The target was a protein from Sneathia annotated as containing a colicin D immunity protein domain, and the sequence used may be only one domain of it. The binding site was a mostly helical surface, rich in acidic residues and tyrosines, with a short adjoining loop.

Target sequence: MKFIDYINKIKKHLSNPNKTCDEYFKFYMEIDSNYPSKNLSYDEEYFVDDIREVTEYTEYWNKTKHFKKLDEELKKVLAKYGY

The binder was an antibody Fv, numbered sequentially along each chain rather than by an antibody convention.

Starting heavy-chain and light-chain sequences: VH: EVQLLESGGGLVQPGGSLRLSCAASGFNFSSSSTAWVRQAPGKGLEWVSRIRDSDGATHYADSVKGRFTISRDNSKNTLYLQMNSLRAEDTAVYYCAGGGSVTSIGGTRHLPGHYGHWGQGTLVTVSS VL: DIQMTQSPSSLSASVGDRVTITCRASQSIRIPLAWYQQKPGKAPKLLIYKAEKLQTGVPSRFSGSGSGTEFSLTISGLQPDDFATYYCQQESDSTSTFGQGTKVEIK

This is the structural model for those sequences.
């Protein structure tokens, strides 16, 4: 996955506040399994790693309120890197 | 078990050359950024050079540009430093360092530049 | 090049003390700082990555904070094993720079 596609998927997910638990799970599983790993700047590598720290717990979370907490962490990571 | 083993240090006269090697094992060398860091006797740490795992890009401290060349051979899991036109101020212990690993629920990840793996160092002495 | 200035250069402290070491960058950095511990005759050991995260196996009495140009390492409840020299390190796409070091000695 290219870095720009990764950013756009995350932003698209965060733009829709009305999701089912299954929609949340599908997004987080997809992003956790499919991340950019090649031709990244150091900033981009650190950003991807920060996102992966949020998404790696996805299999342990199966309730909408927990996913909403993960969304807040994703927003913090985006803000940290200026995306 | 992660190991980094430096070799090739020794005594050399000013203007001479040495080639340092760093043999790596116990981690995914081809996916880890690697660096040389030196420490003169009684002094602090000085970054010397690094080579990026993803594209092979090399960077050097101003003090060694044009004289030192970093390279790596992924088939041998080995990092190299070719040192030419050596000067007395190059006298130091030279450490091989690898990008830090972050261990979490999702497994081990490697971050560039946060060096979690270090060798024992090899001494280079530049003296008449 | 980004220069890293640590303070103090050395300090003396007693077991149980809280000590803070600071590191100042010559310009704002986006990639968070790393902190290392080094004992005489040994290779450095990574303590803190991403300015605030503990490396595996590092005691929780170590903590890091900061962003931009100002960073700190705090040792809460200093132990005999903590008498060492500490270095900060910045990374960028072109260079890496260590601070000059801070020696922590027993009082």
């Amino acid at each position: 996955m290219k870095f720009i596609d990764y950013i756009n998927k995350i932003k698209k997910h965060l733009s829709n506040p009305n999701k089912t638990c299954d929609e949340y799970f599908k997004f987080y599983m997809e992003i956790d399994s499919n991340y950019p790993s090649k031709n990244l700047s150091y900033d981009e590598e650190y950003f991807v790693d920060d996102i992966r720290e949020v998404t790696e717990y996805t299999e342990y979370w199966n309730k909408t309120k927990h996913f909403k907490k993960l969304d807040e962490e994703l927003k913090k990571v985006l803000a940290k890197y200026g995306y | 078990e992660v190991q980094l083993l430096e070799s090739g240090g020794g005594l050399v006269q000013p203007g001479g050359s040495l080639r340092l090697s760093c043999a790596a094992s116990g981690f995914n060398f081809s996916s880890s950024s690697t660096a040389w860091v030196r420490q003169a006797p009684g002094k602090g740490l000085e970054w010397v050079s690094r080579i990026r795992d993803s594209d092979g890009a090399t960077h050097y401290a101003d003090s060694v540009k044009g004289r030192f060349t970093i390279s790596r051979d992924n088939s041998k899991n080995t990092l190299y430093l070719q040192m030419n036109s050596l000067r007395a101020e190059d006298t130091a212990v030279y450490y091989c360092a690898g990008g830090g690993s972050v261990t979490s629920i999702g497994g081990t990840r490697h971050l560039p530049g946060h060096y979690g793996h270090w060798g024992q160092g090899t001494l280079v002495t530049v003296s008449s | 090049d980004i220069q890293m200035t640590q303070s103090p250069s050395s300090l003396s402290a007693s077991v149980g003390d809280r000590v803070t070491i600071t590191c100042r960058a010559s310009q704002s950095i986006r990639i968070p700082l790393a902190w290392y511990q080094q004992k005489p005759g040994k290779a450095p050991k990574l303590l803190i990555y991403k300015a605030e995260k503990l490396q595996t196996g590092v005691p929780s009495r170590f903590s890091g904070s900061g962003s931009g140009t100002e960073f700190s390492l705090t040792i809460s409840g200093l132990q005999p094993d903590d008498f060492a020299t500490y270095y900060c390190q910045q990374e960028s796409d072109s260079t890496s720079t260590f601070g000059q070091g801070t020696k922590v000695e027993i009082k």

All structures and changes in binding described here were computed, not measured. Each candidate was compared with the parent sequence, meaning the best design up to that point. The starting design could not be placed on the target with confidence.

## Candidate 1

When light-chain K53R+E91D was introduced, the predicted complex with the target was about as tight as before. In the candidate's model, light-chain R53 in CDR-L2 formed a salt bridge with target E53, and light-chain D91 in CDR-L3 lay against target Y42. Both substitutions conserved charge, which may explain the lack of change, although there were no reliable earlier contacts for comparison. Neither was kept.

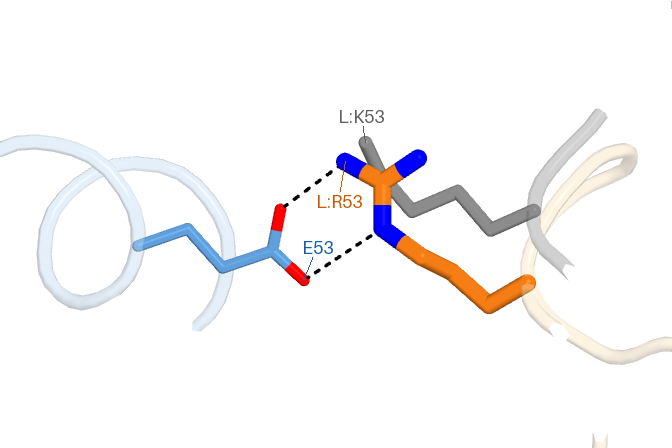
Light-chain K53R beside target E53, with the old side chain in gray, the new one in orange and target residues in blue. Dashes in these pictures mark polar contacts in a single prediction; only those that persist from model to model count as bonds in the text.

## Candidate 2

Edited by heavy-chain I105P and light-chain K53W, the binder was predicted to bind less strongly. Neither it nor the parent sequence had a reliable position on the target, so contacts could not explain the result. Proline may have constrained the CDR-H3 backbone, and tryptophan removed a CDR-L2 positive charge that could have complemented the acidic surface. Both substitutions were discarded.

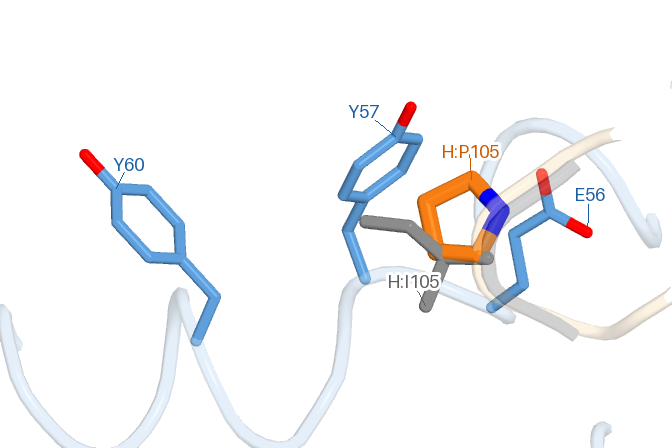
Heavy-chain I105P with target E56, Y57 and Y60.

## Candidate 3

Light-chain R30K+P32I was flagged for a predicted gain in affinity. The binder now settled into a defined position. In CDR-L1, light-chain K30 formed a salt bridge with target D43 and rested against it and target Y81, while light-chain I32 contacted target D43 and Y46.

Replacing proline plausibly freed the loop backbone and offered a larger nonpolar surface to the tyrosine ring, while lysine preserved the positive charge. The contributions of the two substitutions could not be separated. This candidate became the parent sequence.

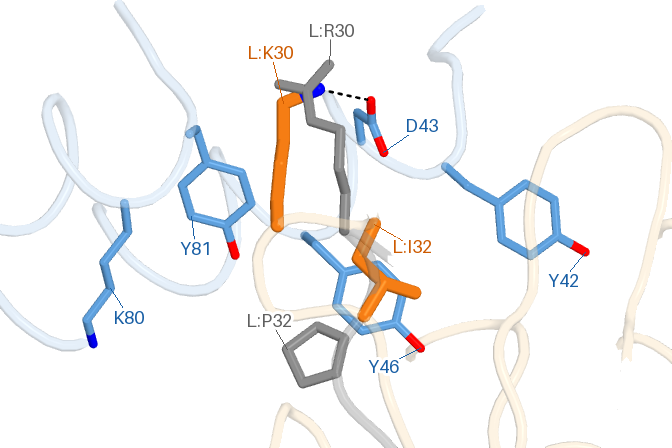
Light-chain R30K+P32I with target Y42, D43, Y46, K80 and Y81.

## Candidate 4

The modelled complex with the binder bearing heavy-chain G106S+R109L was far looser than with the parent sequence, and its geometry became uncertain. In the parent's CDR-H3, the backbone of heavy-chain G106 had hydrogen-bonded to target E56. Heavy-chain R109 had formed salt bridges with target D49, E53 and E56, despite lying against the like-charged target R52.

Leucine could not pair with this cluster of carboxylates, which seemed the likeliest cause, although an effect of the serine was not excluded. The parent sequence was retained.

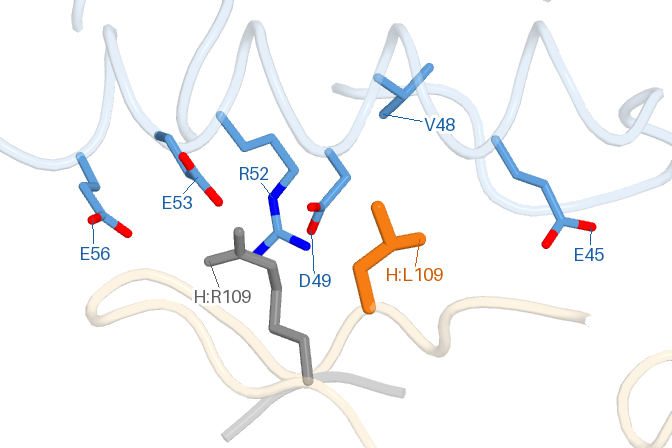
Heavy-chain R109L with target D49, R52, E53, E56 and nearby residues.

## Candidate 5

With heavy-chain I105G and light-chain K30H included, the binder was predicted to underperform the parent sequence. Heavy-chain I105 had sat against target E56 and Y57, whereas glycine only grazed E56. Light-chain H30 still contacted target D43 and Y81, but a hydrogen bond replaced the salt bridge to D43, as expected of a mostly neutral side chain.

Elsewhere, light-chain I31 and D93 gained packing against target Y46 and Y42, respectively. However, heavy-chain R50 left target Y42, and heavy-chain R52 lost its bonds to target E45 and the L40 backbone. Reduced packing and weaker charge pairing may both have contributed, and neither substitution was kept.

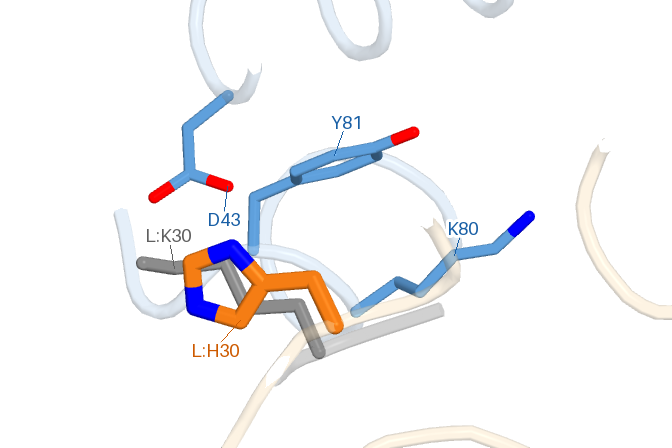
Light-chain K30H with target D43, K80 and Y81.

## Candidate 6

When heavy-chain R52I and light-chain I32T were introduced, the predicted complex was much weaker, with no dependable binding orientation. Heavy-chain R52 in CDR-H2 had formed a salt bridge with target E45, hydrogen-bonded to the target L40 backbone and lain against target Y42. Isoleucine could supply neither polar interaction. Light-chain T32 was smaller and more polar than the isoleucine that had met target D43 and Y46. Either change could have accounted for the loss, and both were dropped.

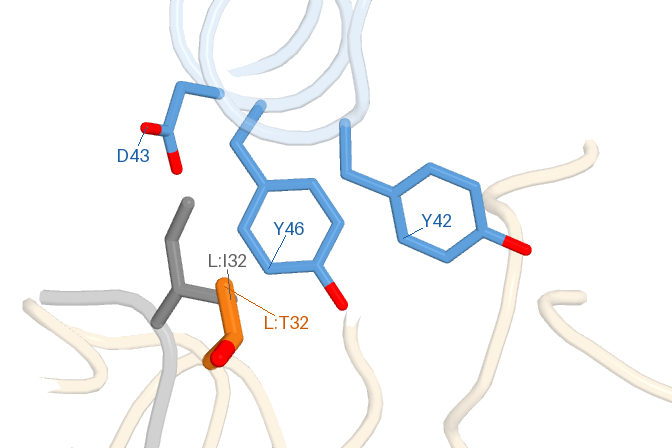
Light-chain I32T with target Y42, D43 and Y46.

## Candidate 7

Edited by light-chain K30G+D93N, the binder was expected to bind far less strongly and could no longer be positioned reliably. Glycine removed the side chain that had paired with target D43 and touched target Y81. Light-chain D93 in CDR-L3 had contacted target S41 and hydrogen-bonded to the target Y42 backbone. Because asparagine resembles aspartate in shape and can still hydrogen-bond, losing the lysine appeared the more probable cause, though it was not tested alone. The parent sequence was unchanged.

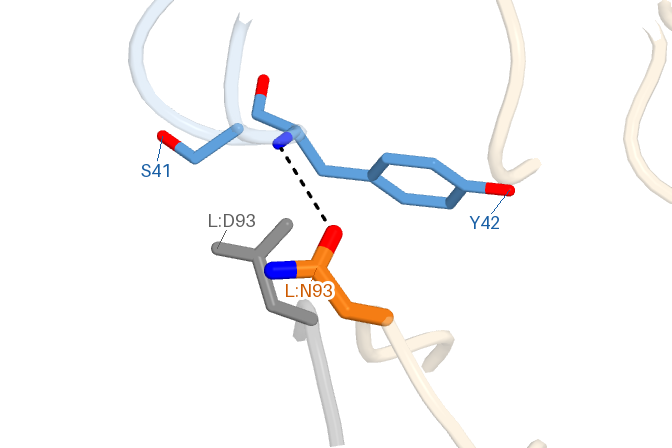
Light-chain D93N with target S41 and Y42.

## Candidate 8

Heavy-chain I105N+H114F was flagged for a predicted loss of affinity. Heavy-chain N105 kept the contact with target Y57 but lost the packing that isoleucine had made against target E56. Heavy-chain F114, like the histidine before it, only brushed target Y46. Heavy-chain R50 also lost contact with target Y42, and light-chain K50 lost its salt bridge to target E53.

Together with the proline and glycine variants, this suggested that heavy-chain position 105 favored a sizeable aliphatic side chain. The candidate was set aside.

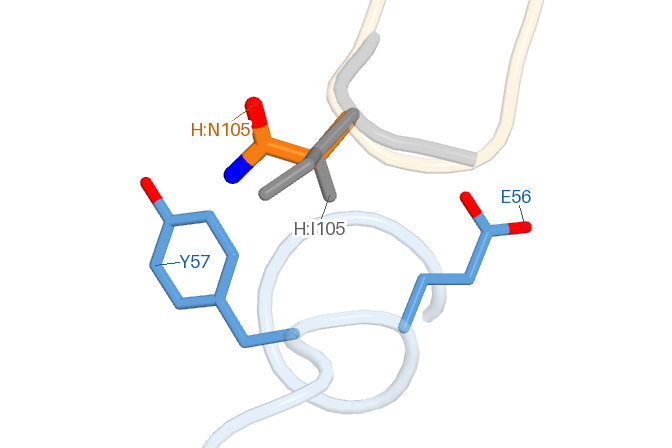
Heavy-chain I105N with target E56 and Y57.

## Candidate 9

The complex formed with the binder bearing light-chain I32N+D93W was computed to be far looser, and no arrangement could be assigned with confidence. As with threonine, a polar residue had replaced light-chain I32 where it met target D43 and Y46. Tryptophan at light-chain position 93 may also have been too bulky for the place beside target S41 and the Y42 backbone that aspartate had occupied. Neither substitution was carried forward.

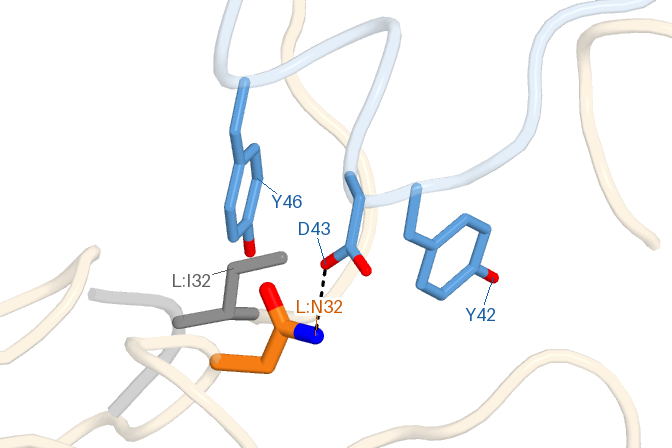
Light-chain I32N with target Y42, D43 and Y46.

## Candidate 10

With heavy-chain I105L+G106R included, the binder was predicted to outbind the parent sequence. Heavy-chain L105 preserved the packing against target E56 and Y57, extended it to Y60 and made a backbone hydrogen bond to E56. Heavy-chain R106 gave up the glycine's backbone bond to target E56, but lay along that residue and formed salt bridges with target D32 and E59. Heavy-chain R109 gained a hydrogen bond to the target D49 backbone.

Leucine's shape apparently suited the tyrosines, and arginine reached carboxylates that glycine could not, although neither effect was isolated. The pair entered the parent sequence.

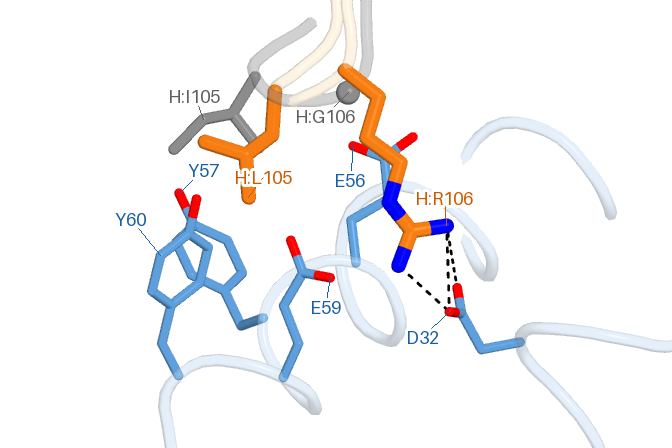
Heavy-chain I105L+G106R with target D32, E56, Y57, E59 and Y60.

## Candidate 11

When light-chain I32L+D93G was introduced, the predicted complex was tighter. Light-chain I32 had contacted target Y42, D43 and Y46 in the parent, and leucine exchanged Y42 for Y81. Light-chain G93 lost the aspartate's contacts with target S41 and Y42 but formed a backbone hydrogen bond to target D43. Removing a negative charge near D43, and adding flexibility, may have let CDR-L3 fit more closely.

Heavy-chain H59 gained packing and a hydrogen bond with target Y42, and heavy-chain P112 traded a backbone hydrogen bond to target Y46 for packing against it. Heavy-chain R109 lost its new backbone bond, and light-chain K30 no longer packed against target D43. This candidate became the parent sequence.

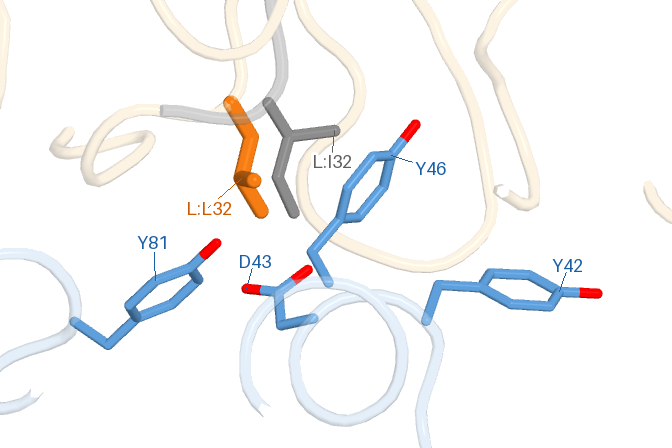
Light-chain I32L with target Y42, D43, Y46 and Y81.

## Candidate 12

Edited by heavy-chain S104T+L111E, the binder was predicted to bind much less strongly. In CDR-H3, heavy-chain T104 kept the serine's hydrogen bond to target E56 and added some packing. Heavy-chain L111 had rested on target Y46 and D49, whereas glutamate lost that packing and brought a negative charge close to D49.

Heavy-chain L105 lost its contacts with target E56, and the hydrogen bond to target Y42 passed from heavy-chain H59 to R50. Repulsion and lost packing at heavy-chain position 111 were the likeliest explanation. The parent sequence was retained.

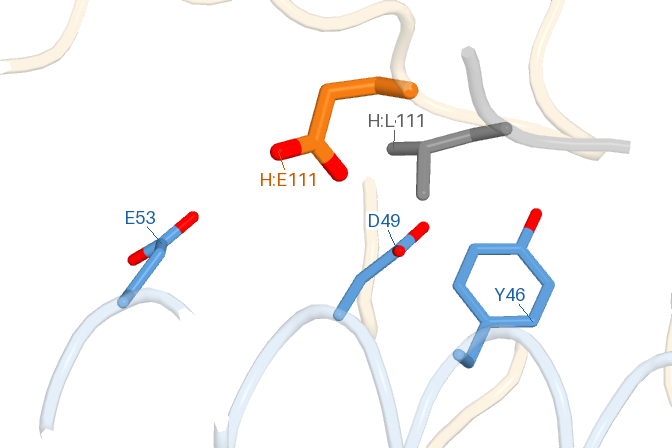
Heavy-chain L111E with target Y46, D49 and E53.

## Candidate 13

Heavy-chain S104T with light-chain L32I was flagged as making little predicted difference to affinity. Heavy-chain T104 again hydrogen-bonded to target E56. Light-chain I32 kept contact with target D43 and Y46 but not Y81, and gains elsewhere, such as heavy-chain L111 reaching target E45, came with losses, such as the bond from heavy-chain H59 to target Y42.

Unless the substitutions offset each other, both were tolerated. This implicated heavy-chain L111E in candidate 12 and suggested that light-chain D93G had mattered more than I32L in candidate 11. The parent sequence stayed as it was.

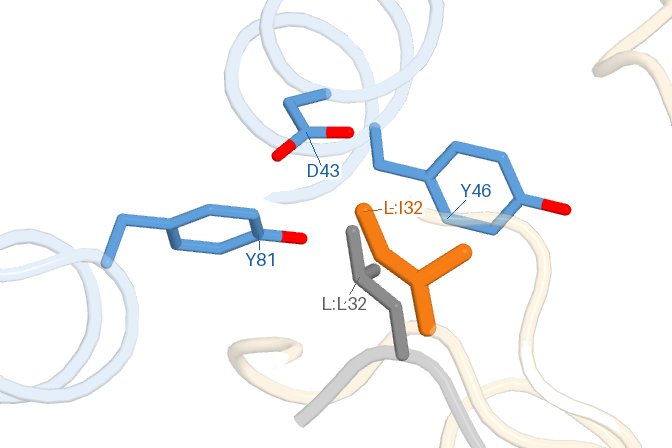
Light-chain L32I with target D43, Y46 and Y81.

## Candidate 14

The modelled complex with the binder bearing heavy-chain L111E and light-chain G93D was far looser than with the parent sequence. Heavy-chain E111 made no persistent contact where leucine had met target Y46 and D49. Light-chain D93 lost the glycine's backbone bond to target D43 and only skimmed target Y42.

Heavy-chain S54 gained a hydrogen bond to target E45, but heavy-chain R109 lost its salt bridge to target D49, and heavy-chain L105 and P112 also lost contacts. Both substitutions added negative charge facing an acidic surface, which probably disfavored association. Neither was kept.

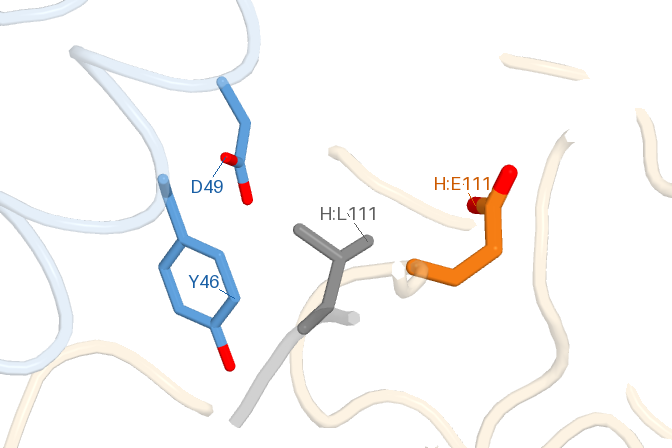
Heavy-chain L111E with target Y46 and D49.

## Candidate 15

With heavy-chain L111A+P112R included, the binder was predicted to fall far short of the parent sequence. Heavy-chain A111 had no lasting contact with the target. Heavy-chain R112 kept the proline's packing against target E45 and Y46, lost Y42 and formed salt bridges with E45 and D49. Heavy-chain S54 gained a bond to target E45, but heavy-chain R109 lost its salt bridge to target D49, heavy-chain H59 its bond to target Y42, and light-chain K50 its packing against target Y46.

The new arginine may simply have taken over D49 from its neighbor, while the loop lost leucine's bulk and proline's rigidity. The candidate was discarded.

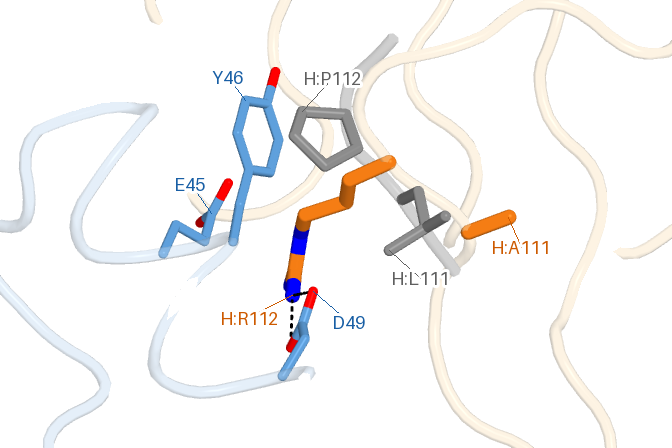
Heavy-chain L111A+P112R with target E45, Y46 and D49, the old binder laid onto the new pose.

## Final design and preferences of the target

The best design overall was candidate 11, which differed from the start by heavy-chain I105L+G106R and light-chain R30K+P32L+D93G. It was predicted to bind far more strongly than the starting design, with a confidently modelled interface.

Final heavy-chain and light-chain sequences: VH: EVQLLESGGGLVQPGGSLRLSCAASGFNFSSSSTAWVRQAPGKGLEWVSRIRDSDGATHYADSVKGRFTISRDNSKNTLYLQMNSLRAEDTAVYYCAGGGSVTSLRGTRHLPGHYGHWGQGTLVTVSS VL: DIQMTQSPSSLSASVGDRVTITCRASQSIKILLAWYQQKPGKAPKLLIYKAEKLQTGVPSRFSGSGSGTEFSLTISGLQPDDFATYYCQQESGSTSTFGQGTKVEIK

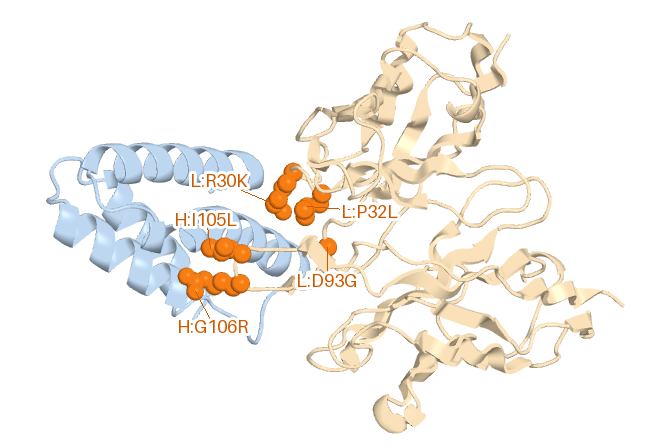
The whole final complex, with the target in pale blue, the binder in pale orange and side chains that differ from the start as orange spheres.

Because substitutions were made in pairs, preferences at single positions remained inferences. The predictions favored positive side chains facing the target's carboxylates: heavy-chain R109 at target D49 and E56, heavy-chain R106 at target D32, heavy-chain R52 at target E45, and light-chain K30 at target D43. Light-chain K50 and K53 added salt bridges around target D49, D50 and E53.

Against the target's tyrosines, the predictions favored aliphatic side chains: heavy-chain L105 at target Y57 and Y60, heavy-chain L111 and P112 around target Y46, and leucine or isoleucine at light-chain position 32, also at target Y46. Glycine was favored at light-chain position 93, where the backbone bonded to target D43, and either serine or threonine at heavy-chain position 104 could bond to target E56.

The predictions disfavored removing those positive charges, putting small or polar residues at the aliphatic positions, and placing acidic residues at heavy-chain position 111 or light-chain position 93. Additional salt bridges did not improve predicted binding when they came at the expense of packing around target Y42 and Y46.